# Sequence edits in a minibinder designed against an HTH asnC-type domain-containing protein

The target was an HTH asnC-type domain-containing protein from the Rhizobium/Agrobacterium group.

Target sequence: MADLDRIDFRILTILQNDNQISNADLADTVGVSAPTCLRRVRRLREEGVITGDVCIVDPAKIGSNLMIIVEVELSEEDTTSMKEFERNAVAHRLVKQCYLVTGDTDYVLFVSTRDMGEYENFASEMFFSNKLVKKFKTLMVMTRLKNDTTFDVARYNPRS

Starting binder sequence: SLYIRLEKGGPLDLLLRESAKVFPEVLSFVDEPVMLLEWDAERDGDDWRQIAFFFREDGKTIVAIGYYDPKTKEIVRVER

Modelled complex:
Amino acid sequence: MADLDRIDFRILTILQNDNQISNADLADTVGVSAPTCLRRVRRLREEGVITGDVCIVDPAKIGSNLMIIVEVELSEEDTTSMKEFERNAVAHRLVKQCYLVTGDTDYVLFVSTRDMGEYENFASEMFFSNKLVKKFKTLMVMTRLKNDTTFDVARYNPRS
Amino acid sequence: SLYIRLEKGGPLDLLLRESAKVFPEVLSFVDEPVMLLEWDAERDGDDWRQIAFFFREDGKTIVAIGYYDPKTKEIVRVER
């Protein structure tokens, strides 16, 4: 478990919302020297607290117009069948999230497609033609009301 | 827009057209812009039981439907 202090939390809070901030501005904001700030950020990456840096894209503005939630139940729930389905789902370019869940369904997928034709082809490929799949349920997302990738990092350290 | 014309010959188009042969009121959805609300499918042998719920752009009508039962080869209306 990473042992994070108050400065680390402030760095993470800022970087989660603005990863393009200069090291100098970040250092000034959190109240440390530029060399200290650089070393702290490097350590947070090396320890795997910061796992990556990506931009966030609005799917609709690039023509990925449908967001779809799919509940999937497998015919066989043995380890081999589950690993095979998971491999297929994780590898598929249209699957944006894949969750193994508790309850009556086995997986929940978040799928993003250009249009219904692309989704129907996806369903044929992943579900209709796949013997592992017993049931699927498609729910169209009418509005994505919130999609927050940030965490309140101070909340998880009692000394903060 | 979530209201789209279904691709001819696709699974949902076929389900809708088969339903329209049994339930004439479904004809008003054929070749019209629709929003898919839900699409449930369950494998039954080499075939699939399917039901889909659609909403028309007029904003007033949810229709259902086509529960296709592969054992009886019949479309059964289901209302939401």

All structures and binding changes described here were predicted by a computational model, and none was measured.

## 1. Candidate D40L

D40L was predicted to be beneficial, and the candidate became the running best. In the binder's first strand, Asp40 had rested against target Lys137, and leucine kept that contact. Its hydrocarbon side chain may suit the nonpolar stem of the lysine. Elsewhere, binder Leu37 gained a backbone hydrogen bond with target Met140, and binder Pro11 reached target Phe128.

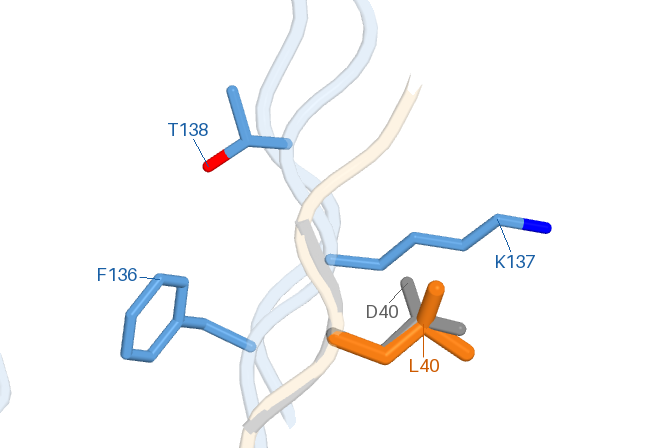
D40L near target Phe136, Lys137 and Thr138, with the old side chain in gray, the new one in orange and target residues in blue. These views use one predicted model apiece and draw its polar contacts as dashes; the text counts only contacts that most of the models share.

## 2. Candidate L36W/W39N

By the model, L36W/W39N was far less likely to bind than the running best. Binder Trp39 had lain among target Tyr119, Glu120, Ala123, Phe128 and Phe136, whereas asparagine kept only the backbone hydrogen bond with target Thr138. On the same strand, Trp36 retained leucine's contact with target Met140 but not with Met116. Removing a large ring from a mostly hydrophobic pocket was the likelier cause, although neither edit was tested alone.

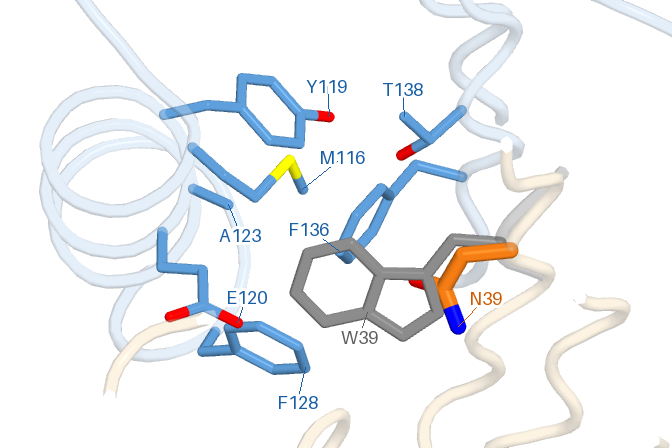
W39N with target Tyr119, Glu120, Ala123, Phe128, Phe136 and Thr138.

## 3. Candidate R43K/D44R

R43K/D44R was predicted to be strongly deleterious, and the model could not place the binder reliably. In the first strand, binder Arg43 had donated hydrogen bonds to the backbone of target Phe127, Phe128, Asn130 and Val133, while binder Asp44 had no lasting contact. Lysine keeps the charge but lacks the broad guanidinium group that can reach several carbonyls at once. That could explain the result, though D44R may have contributed.

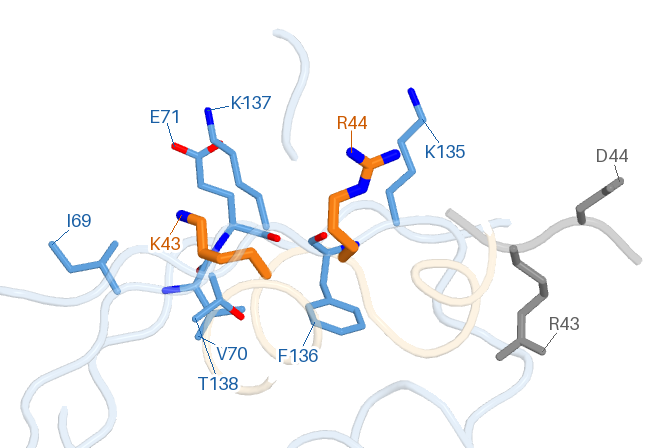
R43K/D44R laid onto the earlier pose, near target Glu71, Lys135, Phe136 and Lys137.

## 4. Candidate P11Y

P11Y made the binder less likely to bind, by the model. Pro11, in the binder's first helix, had touched target Glu120 and Phe128. In a shifted pose, tyrosine instead hydrogen-bonded to the backbone of target Met67 and Val141 and leaned on Met142. Binder Leu14 and Leu15 gained contacts, but Ile4 left target Met116 and Leu12 left target Glu120. The larger ring probably did not fit the original site.

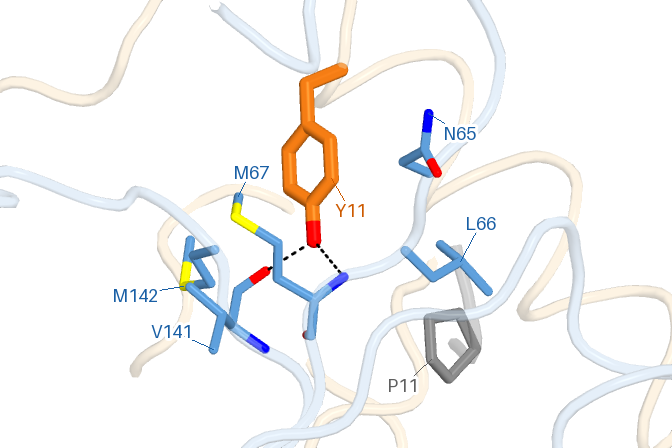
P11Y with target Met67, Val141 and Met142, the old binder laid onto the new pose.

## 5. Candidate L2F

The model predicted L2F to be deleterious. Leu2, in the binder's N-terminal loop, had contacted target Met142, whereas phenylalanine met target Leu66. Binder Leu36 also traded target Met116 for Met142, and Pro11 lost target Phe128. Both side chains at position 2 are hydrophobic, so shape may have mattered more than polarity.

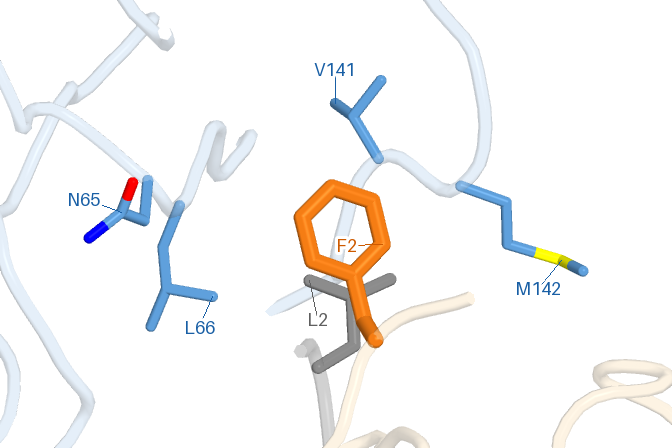
L2F beside target Leu66 and Met142.

## 6. Candidate L40F

With L40F, the binder was less likely to bind, according to the model. Phenylalanine kept leucine's contact with target Lys137 and added Lys135. However, binder Pro11 lost target Glu120 and Phe128, and Ile4 lost target Met116, while binder Leu14 and Leu15 found new partners. Extra bulk on the strand apparently did not repay this rearrangement.

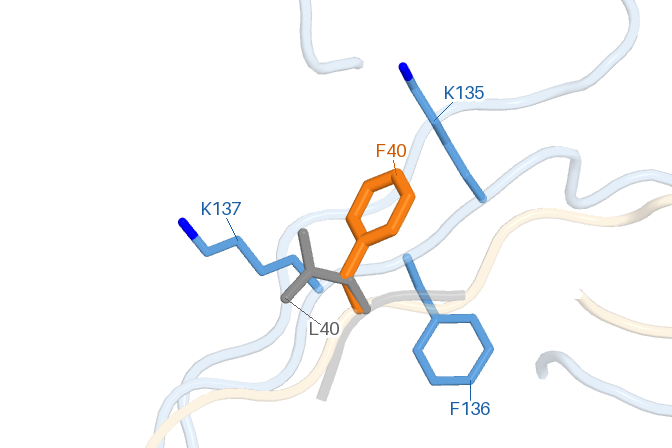
L40F beside target Lys135, Phe136 and Lys137.

## 7. Candidate P11H

P11H was predicted to be deleterious. The pose shifted, and histidine exchanged proline's contacts with target Glu120 and Phe128 for contact with Met142 and a hydrogen bond to the Val141 backbone. As with tyrosine, binder Ile4 and Leu12 lost their partners, suggesting that even a smaller aromatic ring was poorly accommodated.

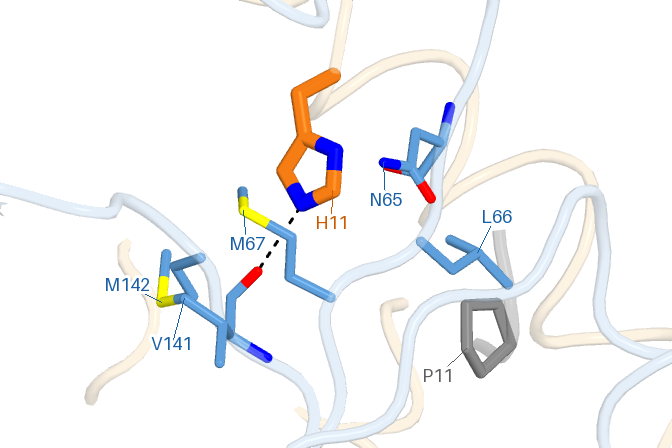
P11H with target Val141 and Met142, the old binder laid onto the new pose.

## 8. Candidate A41V

A41V left the binder less likely to bind, by the model. Ala41, in the first strand, had touched target Phe136 and formed a backbone hydrogen bond with it. Valine preserved both interactions and reached target Phe128, but binder Pro11 lost Phe128 and Leu36 lost target Met116. The branched side chain may have crowded a space suited to a methyl group.

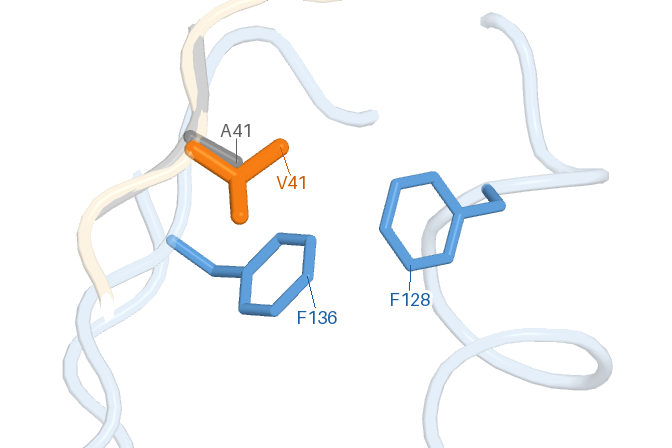
A41V with target Phe128 and Phe136.

## 9. Candidate E7I/A41L

A strongly deleterious effect was predicted for E7I/A41L. Binder loop residue Glu7 had only grazed target Gly117, and isoleucine made no persistent contact. Leu41, like valine, kept target Phe136 and added Phe128, while binder Pro11 lost both target Glu120 and Phe128. Crowding at position 41 would fit both candidates, but the share due to E7I remained unknown.

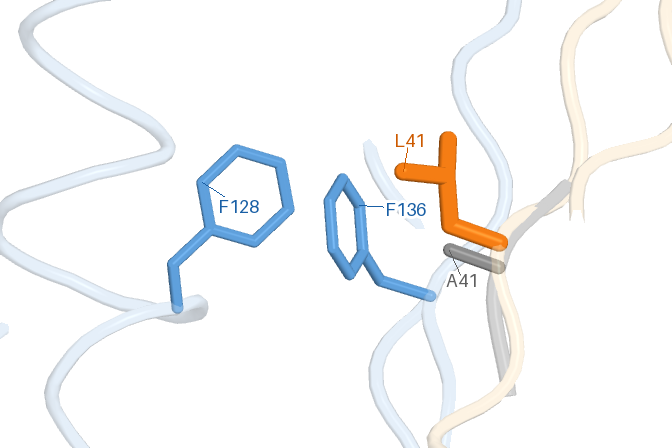
A41L with target Phe128 and Phe136.

## 10. Candidate P11L

By the model, P11L was less likely to bind. The pose moved again, leaving leucine against target Met142 instead of Glu120 and Phe128, and detaching binder Ile4 and Leu12 from the target. Aromatic and aliphatic replacements had thus behaved alike, which pointed to a need for proline's compact shape or backbone constraint.

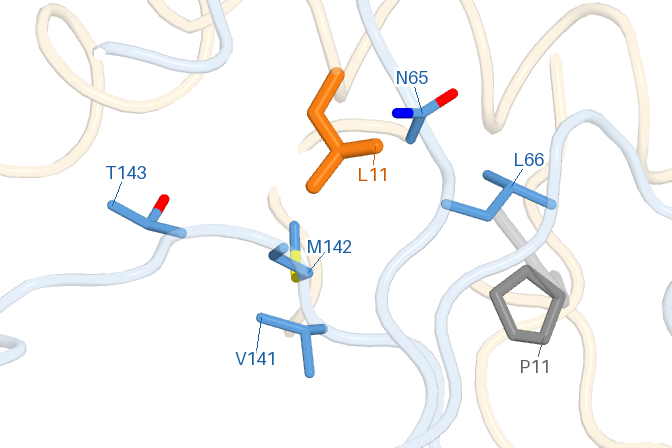
P11L with target Leu66, Val141 and Met142, the old binder laid onto the new pose.

## 11. Candidate R43Q

R43Q was predicted to be highly deleterious, and no dependable pose was obtained. Glutamine can donate hydrogen bonds, but it is shorter than arginine and uncharged. It probably could not replace the bonds to the target backbone at Phe127, Phe128, Asn130 and Val133, where a helix gives way to a loop. This edit isolated the importance of binder Arg43.

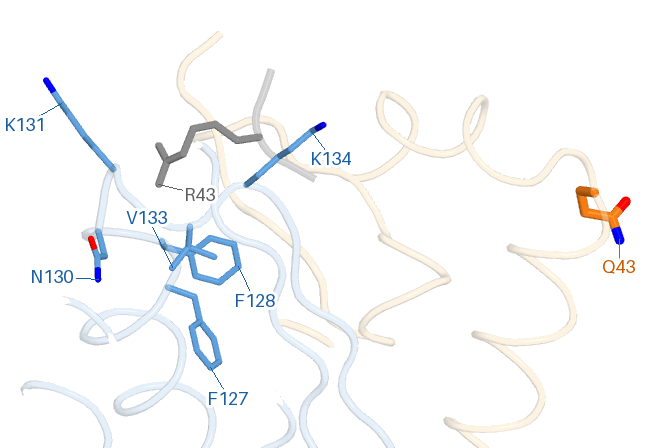
R43Q laid onto the earlier pose, with target Phe127, Phe128, Asn130 and Val133.

## 12. Candidate E42T

The E42T candidate was less likely to bind, by the model. Binder Glu42, in the first strand, had lain against target Lys135, whereas threonine only brushed Lys134 and Lys135. The backbone hydrogen bond between binder Leu37 and target Met140 also disappeared. A long acidic side chain may better complement these lysines, although no salt bridge had been modelled there.

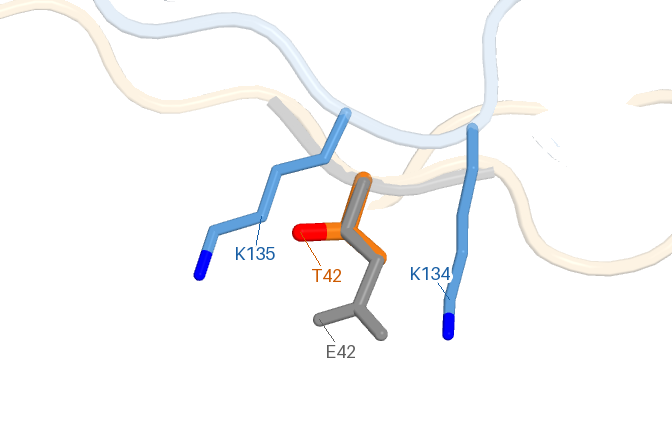
E42T beside target Lys134 and Lys135.

## 13. Candidate L36M/L40T

L36M/L40T was predicted to be deleterious. Binder Met36 kept target Met140 but exchanged Met116 for Met142. Thr40 made only glancing contact with target Lys135, Phe136 and Lys137, where leucine had sat firmly against Lys137. Reduced nonpolar cover of that lysine was a plausible cost, but the edits' effects could not be separated.

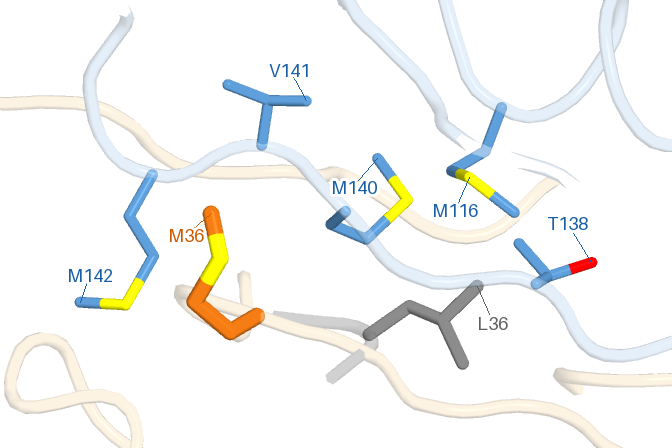
L36M with target Met116, Met140 and Met142.

## 14. Candidate E38F/R43E

The model rated E38F/R43E much less likely to bind and gave no reliable pose. Binder Glu38, in the first strand, had touched target Leu139 and formed a salt bridge with Lys137, which phenylalanine cannot make. Glutamate at position 43 would face backbone carbonyls with a negative charge and no hydrogen bond donor. Given R43Q, losing the arginine may have sufficed.

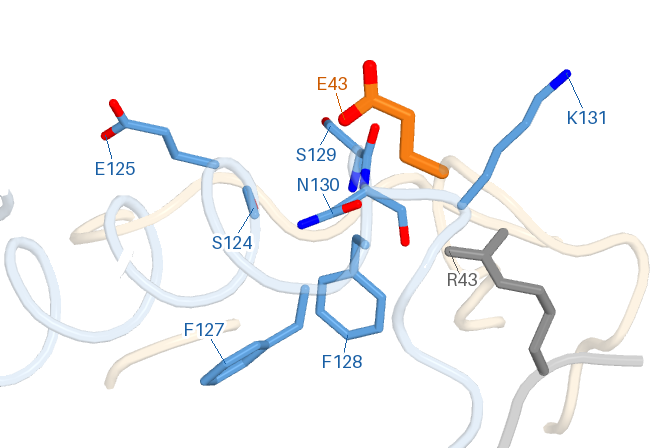
R43E laid onto the earlier pose, near target Phe127, Phe128 and Asn130.

## 15. Candidate K60T/I62V

K60T/I62V was predicted to be beneficial and joined D40L in the new running best. Both positions lay in the binder's third strand, and neither contacted the target consistently before or after. Elsewhere, binder Glu7 settled against target Gly117, Trp39 reached Met116 and Tyr68 reached Phe128. Binder Leu12 lost target Glu120, and Leu37 lost its hydrogen bond with target Met140, so those interactions appeared dispensable. The contacts did not clearly explain the gain, which may have arisen within the binder's fold.

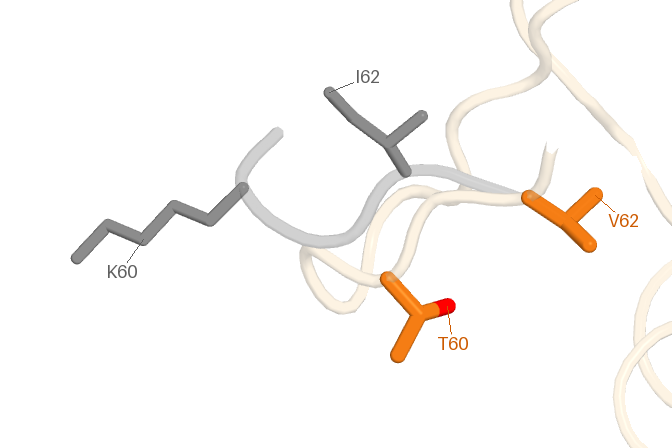
K60T/I62V, the old binder laid onto the new pose, with no target residue close enough to draw.

## 16. Candidate I4F/F29Y

I4F/F29Y was predicted to be roughly neutral and was not kept. Binder loop residue Ile4 had touched target Met116, while phenylalanine made no stable contact. Position 29, in the binder's second helix, had no steady target partner with either ring. The Ile4 contact therefore seemed to contribute little, unless F29Y offset its loss.

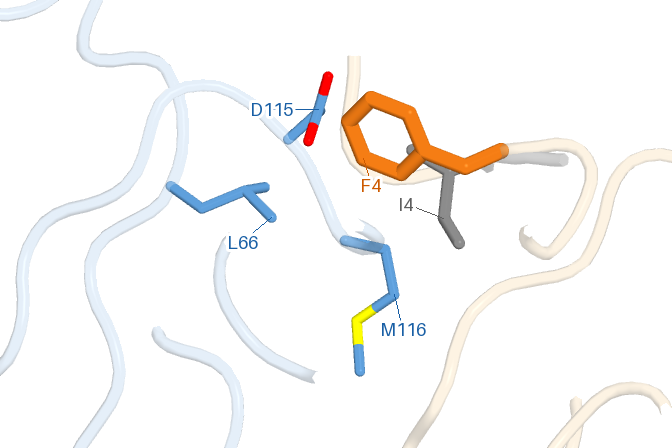
I4F near target Leu66, Asp115 and Met116.

## 17. Candidate E38V/L40D

E38V/L40D was far less likely to bind, by the model, and its placement was uncertain. The edits removed binder Glu38, the salt-bridge partner of target Lys137, and reversed the earlier leucine substitution against the same lysine. Because the starting design had held a pose with Asp40, suspicion fell on losing Glu38, although E38V was not tested alone.

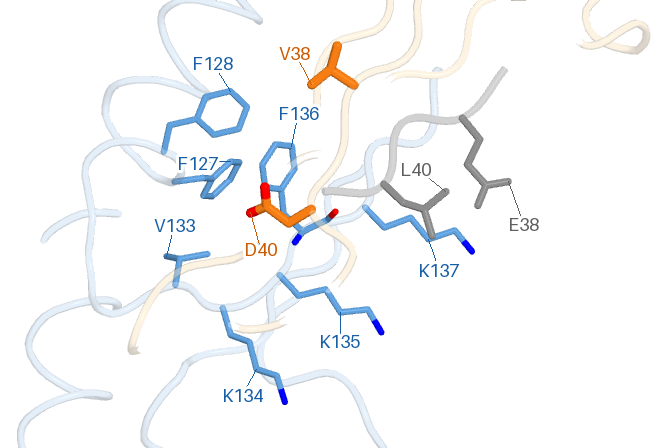
E38V/L40D laid onto the earlier pose, near target Lys135, Phe136 and Lys137.

## 18. Candidate Q50V

Q50V was about as likely to bind as the running best, by the model, and was not carried forward. Gln50, in the binder's second strand, had only skimmed target Phe128, and valine made fuller contact. The added hydrophobic contact brought no evident gain, perhaps because binder Trp39 and Trp48 already covered that ring.

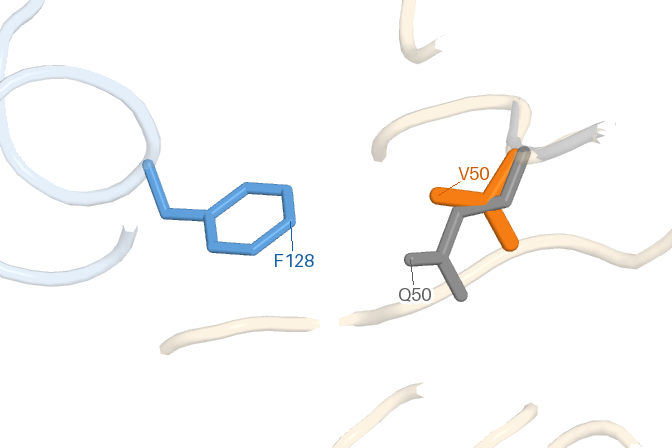
Q50V beside target Phe128.

## 19. Candidate G10R

G10R was predicted to be strongly deleterious. Gly10, in the loop before the binder's first helix, had lightly touched target Glu120. Arginine formed no lasting contact despite its opposite charge. The pose shifted, and binder Leu2, Ile4 and Glu7 lost target Met142, Met116 and Gly117, respectively. The loop may need glycine's small size or backbone freedom.

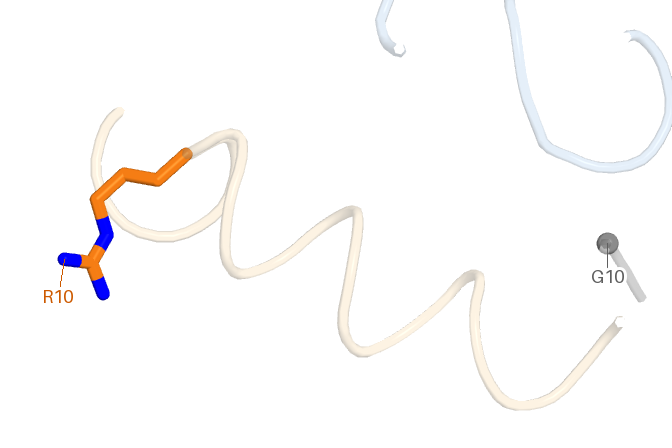
G10R, the old binder laid onto the new pose, with no target residue close enough to draw.

## Final design and target preferences

The best design overall was candidate 15, carrying D40L/K60T/I62V. By the model, it was far more likely to bind than the starting design, and its interface was predicted with confidence.

Final binder sequence: SLYIRLEKGGPLDLLLRESAKVFPEVLSFVDEPVMLLEWLAERDGDDWRQIAFFFREDGTTVVAIGYYDPKTKEIVRVER

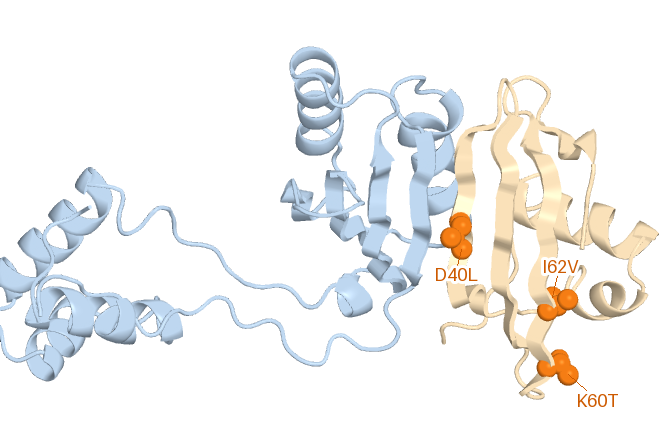
The final complex, with the target in pale blue, the binder in pale orange and side chains that differ from the start as orange spheres.

The predictions favored a binder strand paired with the target strand, through backbone hydrogen bonds from binder Trp39, Ala41 and Arg43 to target Thr138, Phe136 and Lys134. They favored a large aromatic at 39 and a small alanine at 41, facing the hydrophobic surface around target Phe128 and Phe136, which the unvaried binder Trp48 also covered. Arginine was preferred at 43, bonding to the target backbone at Asn130 and Val133. Along target Lys135 and Lys137, the preferred binder residues were glutamates at 38 and 42 and a medium-sized aliphatic leucine at 40. Leucines at 2 and 36 suited the target's methionines, although the evidence for positions 36, 38 and 39 came only from paired edits. Away from the interface, Thr60 and Val62 were favored together.

The predictions argued against replacing binder Arg43, Gly10 or Pro11, adding bulk at 2, 40 or 41, or removing the acidic side chains facing the target's lysines. New hydrophobic contacts alone did not improve predicted binding, and several came at the expense of the existing fit.